Designing a nanobody against a flavin reductase-like protein

How does a binder cover exposed hydrophobic side chains when charges and polar backbone groups lie all around them? Burying a greasy surface is favorable, but any polar group that loses its water in the process needs a new partner. That is the problem at this site on a flavin reductase-like domain-containing protein from the Terrabacteria group.

Target sequence: MDLTAFFTMSYGLYVVSSEADGLKAGCIINTATQVTAEPPRMMVAVHKDNVTADVIARAGKFAVTAIDKTADMPYIGNFGFRSSNTFDKFEKYGEERTGNGCPYSPQHICAVFSCDLIETVDVGTHYLFIGDVVEAERVSDEEPLTYSYYHSTLKGKTPPKASSYQA

Starting nanobody: EVQLVESGGGLVQPGGSLTLSCAASGFTFSDYDMAWYRQAPGKKRELVAGIFEGGNTDYDDSVKGRFTISRDNAKNSVYLQMNSLRAEDTAVYYCARDKDGIPFDNAFVWGQGTLVTVSS

Predicted structure:
């Protein structure tokens, strides 16, 4: 199996977030997409070991924020290296609420989606959470951060002049 | 099977220095983000420092300017240089790998841990 073939897939970069029983949770994913237009529905894939998966399941709702190109690696690390059960991921970059009551962080994002959970699918290592999109808002004109840009530019790949910068 | 083996823990006086090492095997090391976590008695495991596959780093505010995370992809190793140690740095230190390797979703594979004690 040639694992480099998966690099041809196009993804954005997102925070998925929710709250249940006073526990706010959020994590970075690249596996968010719109799946139907009428009604508008989205799915997110979240690893079963991530606290965010349990919180979404208990809350029955989630928010998705599209990260934009103003984000830096400390921002990514805030949501990516920390666990929601030991760290308030919303303290440093702020917290706002969707109309259905999900927390989200308002900095470095270009769009916010709020979803009511309608289906959970067990796909082995991950759950797929499928939601009815009840709000969708463009919150800035900054360019969305793609997973390809994240890997090639933000993750510390060297500029094209250095020998370690090879895609 | 994925293995992460920490070493370099020990007893050190306040103000001292220690270097922790983590030897990794069973996976393509250069493809993964790595991190150090710590767990003090009676506390939950918390991030100390992370290092992305491309070399960028993220530090907890409590260790910025004192600790340095680094990696050596040729040796399949990640390191934590700890300087200006304080009593509050006493903990078991764990090496961690991102569990999935391709999608970023903050699940981790853990080492067994190495104890650091900072005491007069």
């Amino acid at each position: 199996m040639d694992l480099t073939a998966f690099f041809t897939m196009s993804y954005g970069l997102y925070v998925v977030s929710s709250e249940a029983d006073g526990l706010k949770a959020g994590c970075i994913i690249n596996t968010a997409t719109q799946v139907t237009a009428e009604p508008p529905r989205m799915m997110v894939a979240v690893h079963k070991d991530n606290v965010t998966a349990d919180v979404i399941a208990r809350a029955g709702k989630f928010a998705v924020t599209a990260i934009d190109k103003t984000a830096d690696m400390p921002y990514i690390g805030n949501f990516g290296f920390r666990s929601s059960n030991t760290f308030d991921k919303f303290e440093k970059y702020g917290e706002e609420r969707t109309g259905n009551g999900c927390p989200y962080s308002p900095q470095h994002i270009c769009a916010v989606f709020s979803c009511d959970l309608i289906e959970t699918v067990d796909v082995g290592t991950h759950y797929l959470f499928i939601g009815d999109v009840v709000e969708a808002e463009r919150v800035s004109d900054e360019e969305p951060l793609t997973y390809s840009y994240y890997h090639s530019t933000l993750k510390g790949k060297t500029p094209p002049k250095a020998s370690s910068y090879q895609a | 099977e994925v293995q992460l083996v920490e070493s370099g823990g020990g007893l050190v006086q306040p103000g001292g220095s220690l270097t922790l090492s983590c030897a990794a095997s069973g996976f393509t090391f250069s493809d993964y983000d790595m991190a150090w976590y710590r767990q003090a008695p009676g506390k939950k495991r918390e991030l100390v420092a992370g290092i992305f596959e491309g070399g960028n780093t993220d530090y907890d505010d409590s260790v910025k300017g004192r600790f340095t995370i680094s990696r050596d992809n040729a040796k399949n190793s990640v390191y934590l240089q700890m300087n200006s140690l304080r009593a509050e740095d006493t903990a078991v230190y764990y090496c961690a790998r991102d569990k999935d390797g391709i999608p970023f979703d903050n699940a981790f594979v853990w080492g067994q841990g190495t104890l650091v004690t900072v005491s007069s």

Numbering runs sequentially along each chain, without an antibody scheme. At the start, binder A35, L47, F52 and F108 gather around target F81, while binder side chains form salt bridges with target D49, R82 and K155. Each mutant is made from, and compared with, the best design so far, called the baseline. All structures, and all verdicts of stronger, weaker or unchanged binding, are computed rather than measured.

1. What happens with D100R+D105E, which reverses one charge in CDR3 and lengthens another acidic side chain? Prediction: The pair is predicted to weaken binding. In the baseline, binder D100 hydrogen-bonds to target H126, and binder D105 only grazes target N50. The mutant cannot be placed reliably on the target, so its contacts are unknown, and the blame cannot be divided between the replacements.

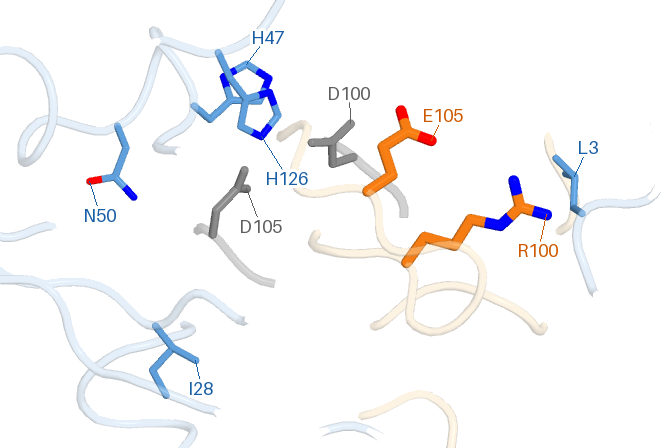
D100R+D105E laid onto the baseline pose near target H47, N50 and H126, with old side chains gray, new ones orange and target residues blue. Each close-up shows one of several predicted models, with close polar atoms joined by dashes; some don't hold up in repeat predictions, and the text doesn't count them.

2. Suppose two asparagines become branched and hydrophobic, as in N56I+N106V? Prediction: Binding is expected to weaken. Binder N56, in CDR2, rests against target M73, while binder N106, in CDR3, brushes target N50 and R82. Both replacements remove amides capable of hydrogen bonding, but no trustworthy pose emerges to show which matters.

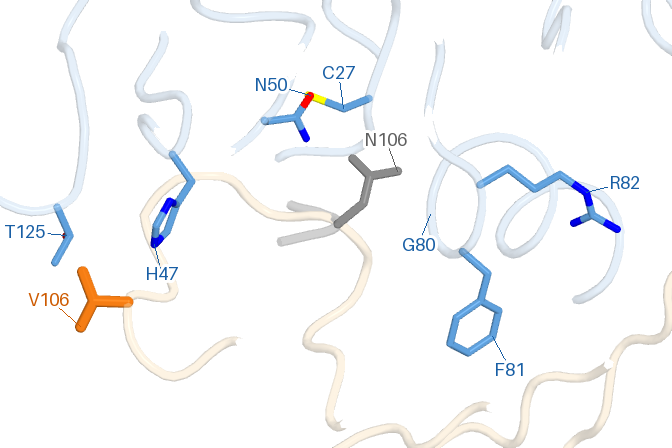
N106V laid onto the baseline pose, with target N50, F81 and R82 among the residues drawn.

3. How does leucine compare with an aromatic ring in F108L? Prediction: This replacement is predicted to weaken binding. Binder F108 in CDR3 lies against target F81, and with leucine the nanobody's position becomes uncertain. Leucine is also hydrophobic, so the size or flat face of the ring probably matters here.

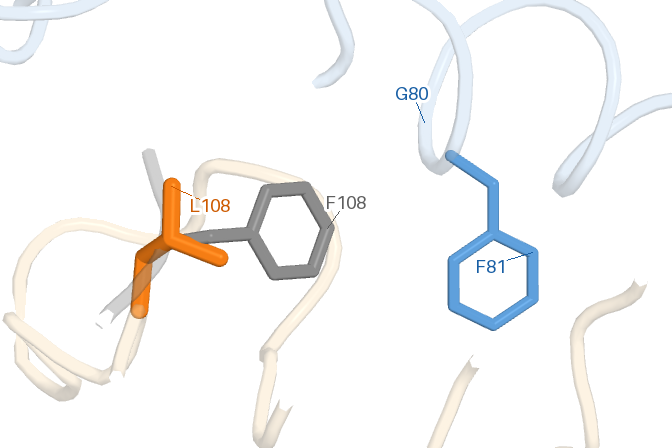
F108L beside target G80 and F81.

4. What follows from E53Q+K99R, which neutralizes an acid and exchanges one base for another? Prediction: Modelled binding stays about the same, and the baseline is kept. Binder E53 in CDR2 has a salt bridge to target K155; glutamine makes a hydrogen bond instead and keeps the packing. In CDR3, binder R99 retains the lysine's salt bridge to target D49 but gives up its contact with target H47. The new side chains seem to be adequate stand-ins.

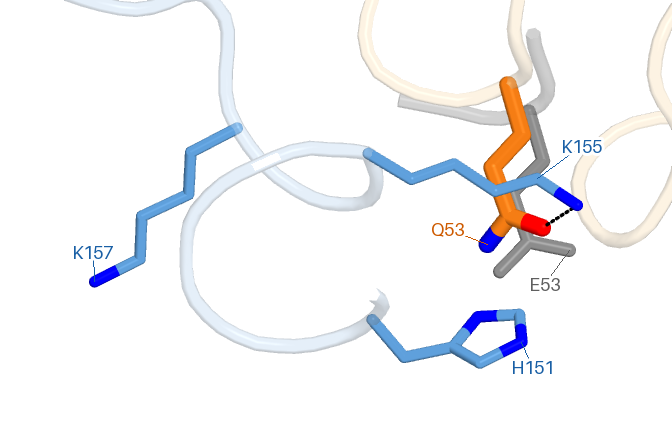
E53Q with target H151, K155 and K157.

5. What does a negative charge do in N56D, where the shape hardly changes? Prediction: It is predicted to strengthen binding, and this mutant becomes the baseline. Binder residue 56 sits against target M73 both before and after, so the contacts do not explain the gain. Longer-range attraction to target K155 is one possibility.

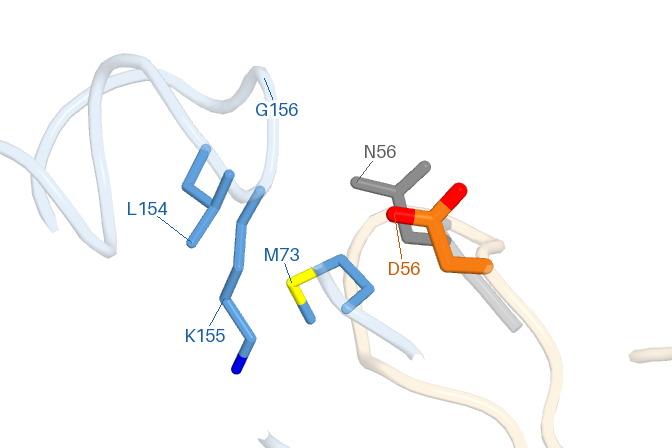
N56D with target M73, L154, K155 and G156.

6. How does CDR3 respond to a smaller hydrophobic residue in F104V? Prediction: Weaker binding is expected. Binder F104 leans on target L13 and I28, whereas valine, in a shifted pose, only skims target H47 and H126. Binder I102 picks up target N30 and Y147, but binder A107 leaves target H47. Valine apparently gives up the ring's packing and offers too little in exchange.

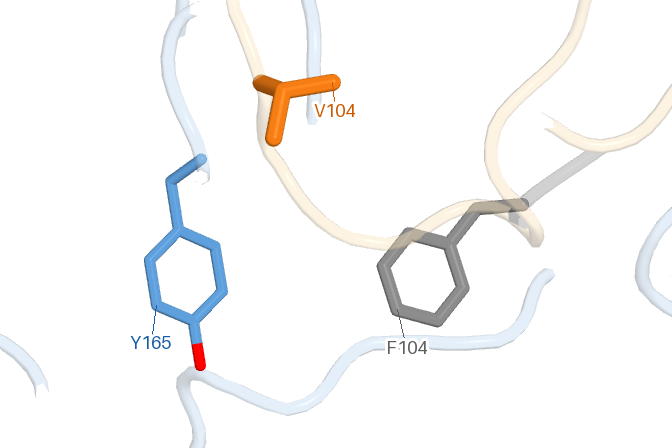
F104V with the earlier binder laid onto the new pose, and target Y165 drawn.

7. What about M34N+E53T, which puts small, neutral polar residues in CDR1 and CDR2? Prediction: Computed binding is essentially unchanged, so the pair is not adopted. Binder residue 34 has only marginal contact with target F81 as either methionine or asparagine. Binder T53 still lies against target K155 but lacks the glutamate's salt bridge, as well as its hydrogen bond to target H151. Together with mutant 4, this suggests that the charge at 53 is dispensable.

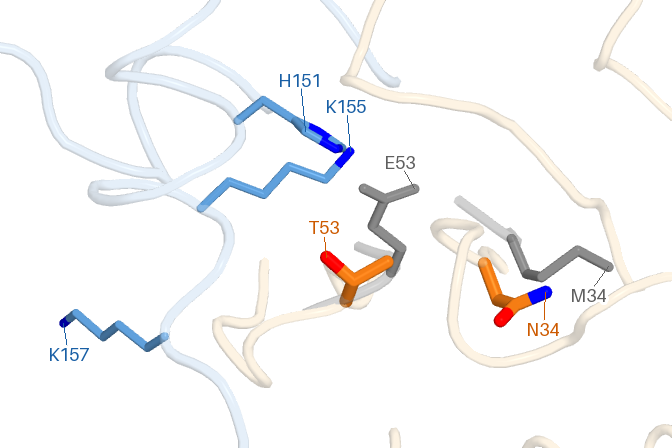
M34N+E53T, shown with target H151, K155 and K157.

8. And if that CDR1 replacement accompanies a serine in CDR3, as M34N+F104S? Prediction: The combination is predicted to strengthen binding, and both replacements enter the baseline. The ring's packing against target L13 and I28 gives way to hydrogen bonds. Binder S104 reaches the backbone of target I28 with its hydroxyl, engages target N50 through both side chain and backbone, and pairs backbone to backbone with target G80. Binder I102 now covers target L13, while binder D100 and the G101 backbone gain hydrogen bonds to target H126 and H151, respectively. Serine may satisfy polar groups in a way that neither phenylalanine nor valine can. Binder N34 still hardly meets target F81, though no mutant isolates either replacement.

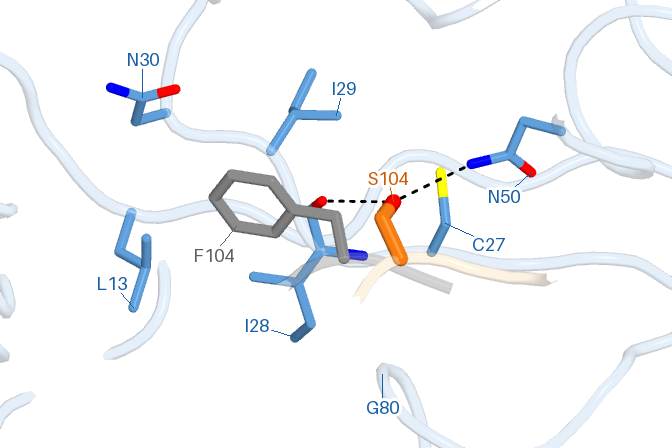
F104S among target L13, I28, N50 and G80.

9. What comes of exchanging a carboxylate for a hydrocarbon branch in D105L? Prediction: Binding is predicted to weaken sharply. In the current baseline, binder D105 hydrogen-bonds to the side chains and backbones of target T52 and S84, forms a salt bridge with target K89, and pairs its backbone with target V51 and G80. Leucine is left brushing target N30, H126 and Y147 in an altered pose. Binder D100 moves from target H126 to Y150 and K155, and binder K99 loses target H47 and D49. The likely cause is that a hydrocarbon cannot satisfy this polar pocket.

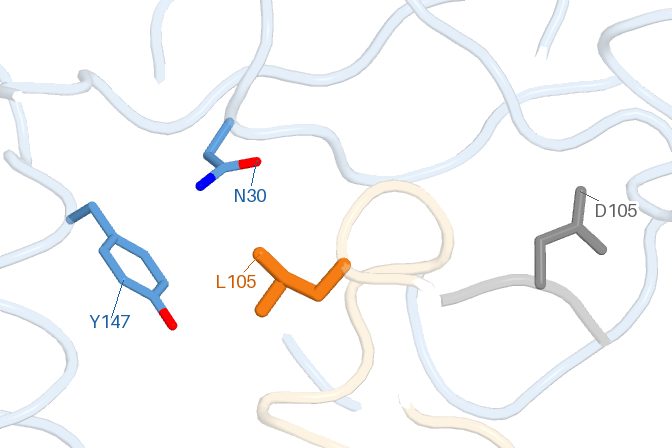
D105L with the earlier binder laid onto the new pose, near target N30 and Y147.

10. How does leucine fare one position along, in N106L? Prediction: The computed result is much weaker binding. Binder N106 rests on target V51 and hydrogen-bonds to target S83, and the mutant has no dependable pose. Loss of the polar amide is a plausible reason. That would also fit the valine in mutant 2, although the bond to S83 is absent from the starting design.

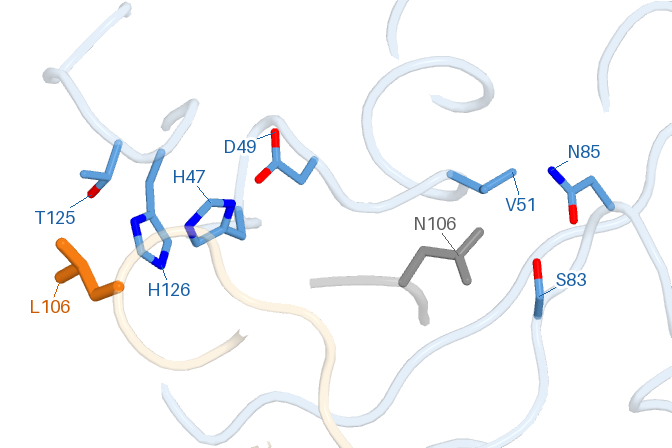
N106L laid onto the baseline pose, near target V51, S83 and N85.

11. What is the effect of K99T, which trades a long, charged side chain for a short, neutral one? Prediction: Threonine is predicted to strengthen binding and is carried forward. Binder K99 lies along target H47 and forms a salt bridge with target D49, while T99 keeps only a glancing touch on H47. These contacts do not account for the improvement. Perhaps the bridge, whether from lysine or arginine, fails to repay the cost of desolvating and immobilizing a flexible side chain.

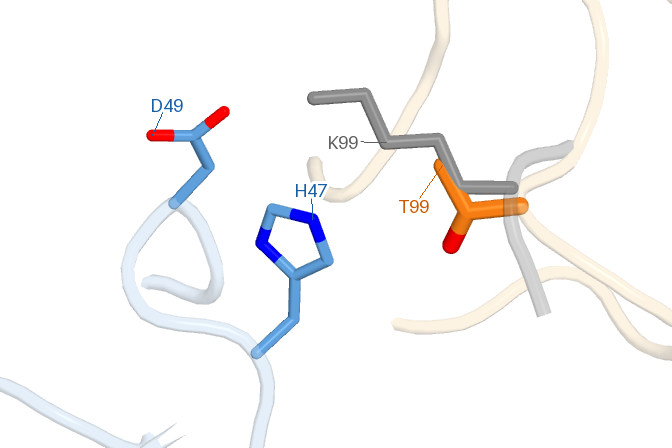
K99T beside target H47 and D49.

12. What if an aromatic residue in CDR2 becomes a cation, as in F52R? Prediction: Expect binding to weaken greatly. Binder F52 fits against target M73, I76, G77, F81 and K155, and no convincing placement is found with arginine. The replacement would bring a charge onto a largely nonpolar patch and close to a lysine, both probably unfavorable.

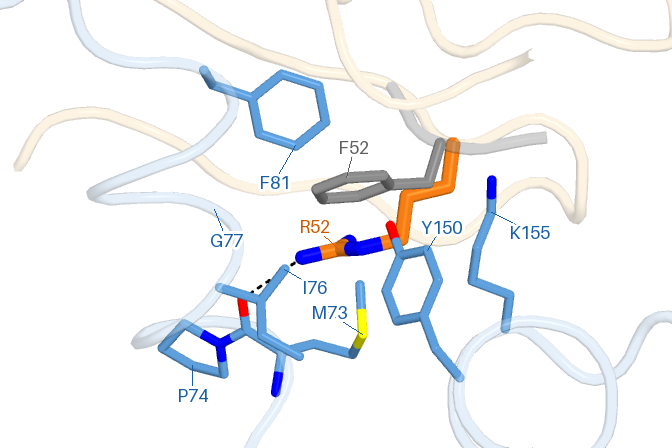
F52R among target M73, I76, G77, F81 and K155.

13. Where does D56W+D105S lead, with one aspartate enlarged and another shortened? Prediction: It leads to far weaker modelled binding. Binder W56 meets target M73 just as the aspartate does. Binder S105, however, loses the network around target T52, S84 and K89 and merely grazes target N50 and G80. As the pose moves, binder K44, I102 and S104 lose contacts with target N85, I76 and I28, respectively. The contacts point toward position 105, but tryptophan may contribute.

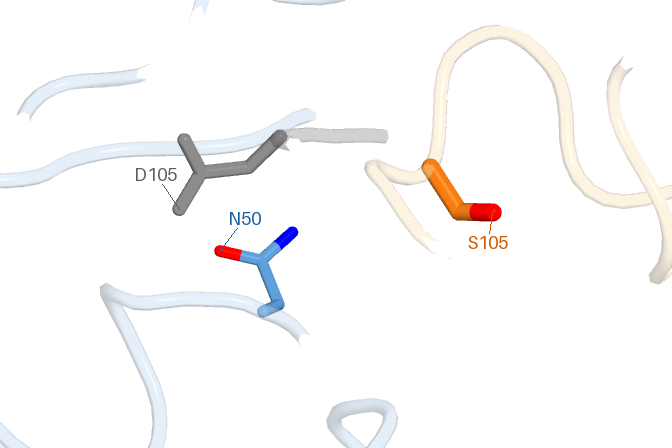
D105S with the earlier binder laid onto the new pose, and target N50 drawn.

14. What happens when D105N keeps the shape and removes the charge? Prediction: Even this is predicted to weaken binding severely. Unlike aspartate in its polar pocket, binder N105 finds no lasting target contact. The pose changes, and binder G101, I102 and S104 lose contacts with target H151, L13 and N50, respectively. New packing of binder D33 on target F81 and binder N106 on target H47 does not compensate. Alongside the leucine and serine mutants, this suggests that a pocket of hydrogen-bond donors next to target K89 needs a carboxylate.

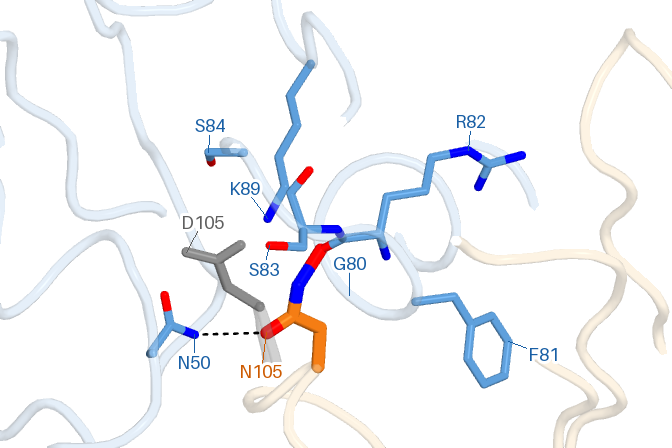
D105N with target N50, G80, S84 and K89 among the residues drawn.

15. How much does the length of a CDR1 acid matter in D31E? Prediction: Binding is expected to hold roughly steady, and the baseline stands. Binder D31 forms a salt bridge with target K157, whereas glutamate makes no persistent contact. That bridge seems to contribute little.

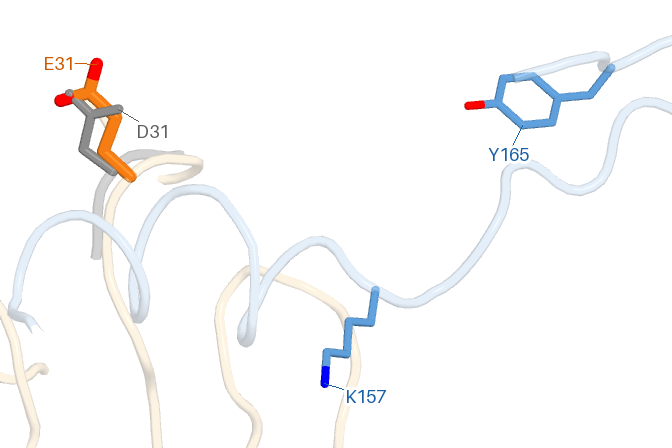
D31E with target K157 and Y165.

16. What does D100L do at a CDR3 position that now hardly reaches the target? Prediction: It is predicted to weaken binding by a wide margin. Binder D100 only skims target Y147, while leucine settles against target I76 and G80 and makes a backbone hydrogen bond to target Y147. Meanwhile, binder I102 loses target I76, and binder D105 loses its packing and backbone bond with target V51. Leucine appears to gain its contacts at the expense of its neighbors. A disturbed loop could also underlie mutant 1, which has arginine here.

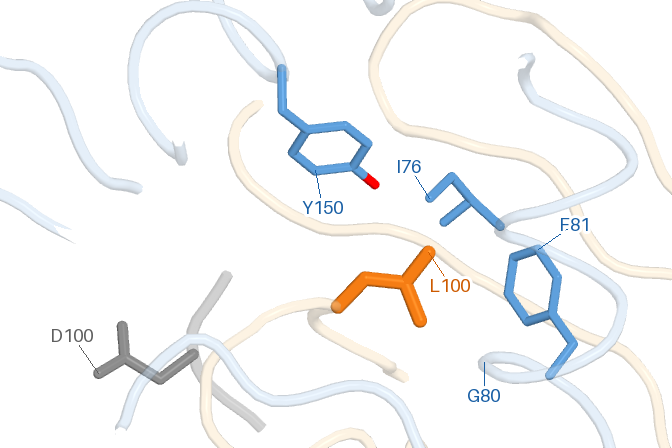
D100L with the earlier binder laid onto the new pose, near target I76, G80, F81 and Y150.

The best design of the series is mutant 11, which carries M34N+N56D+K99T+F104S. It is predicted to bind far more strongly than the starting nanobody, and its interface is modelled with confidence.

Final nanobody: EVQLVESGGGLVQPGGSLTLSCAASGFTFSDYDNAWYRQAPGKKRELVAGIFEGGDTDYDDSVKGRFTISRDNAKNSVYLQMNSLRAEDTAVYYCARDTDGIPSDNAFVWGQGTLVTVSS

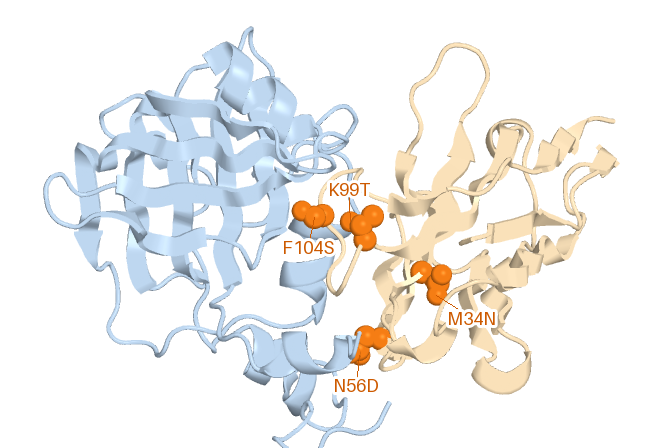
The whole final complex, with the target pale blue, the binder pale orange and the side chains that differ from the start as orange spheres.

So what does this target want from a binder? The predictions favor aromatic cover for the hydrophobic patch around target F81, supplied by binder F52 and F108. Binder A35, L47 and P103 also surround that ring, and binder I102 covers target L13, I28, I76 and Y150, although these positions are untested. Beside the patch, the predictions favor a polar stretch of CDR3: a small hydroxyl at binder 104 for target I28 and N50, aspartate at 105 for target T52, S84 and K89, and asparagine at 106 for target S83.

Elsewhere on the binder, aspartate is preferred at 56 and threonine at 99, while the salt bridges from 31 and 53 appear optional. The predictions argue against a positive charge at 52, leucine in place of the ring at 108, valine at 104, a neutral residue at 105, and leucine at 100 or 106. Above all, they favor keeping the CDR3 hydrogen-bond network intact, even when a replacement offers new packing nearby.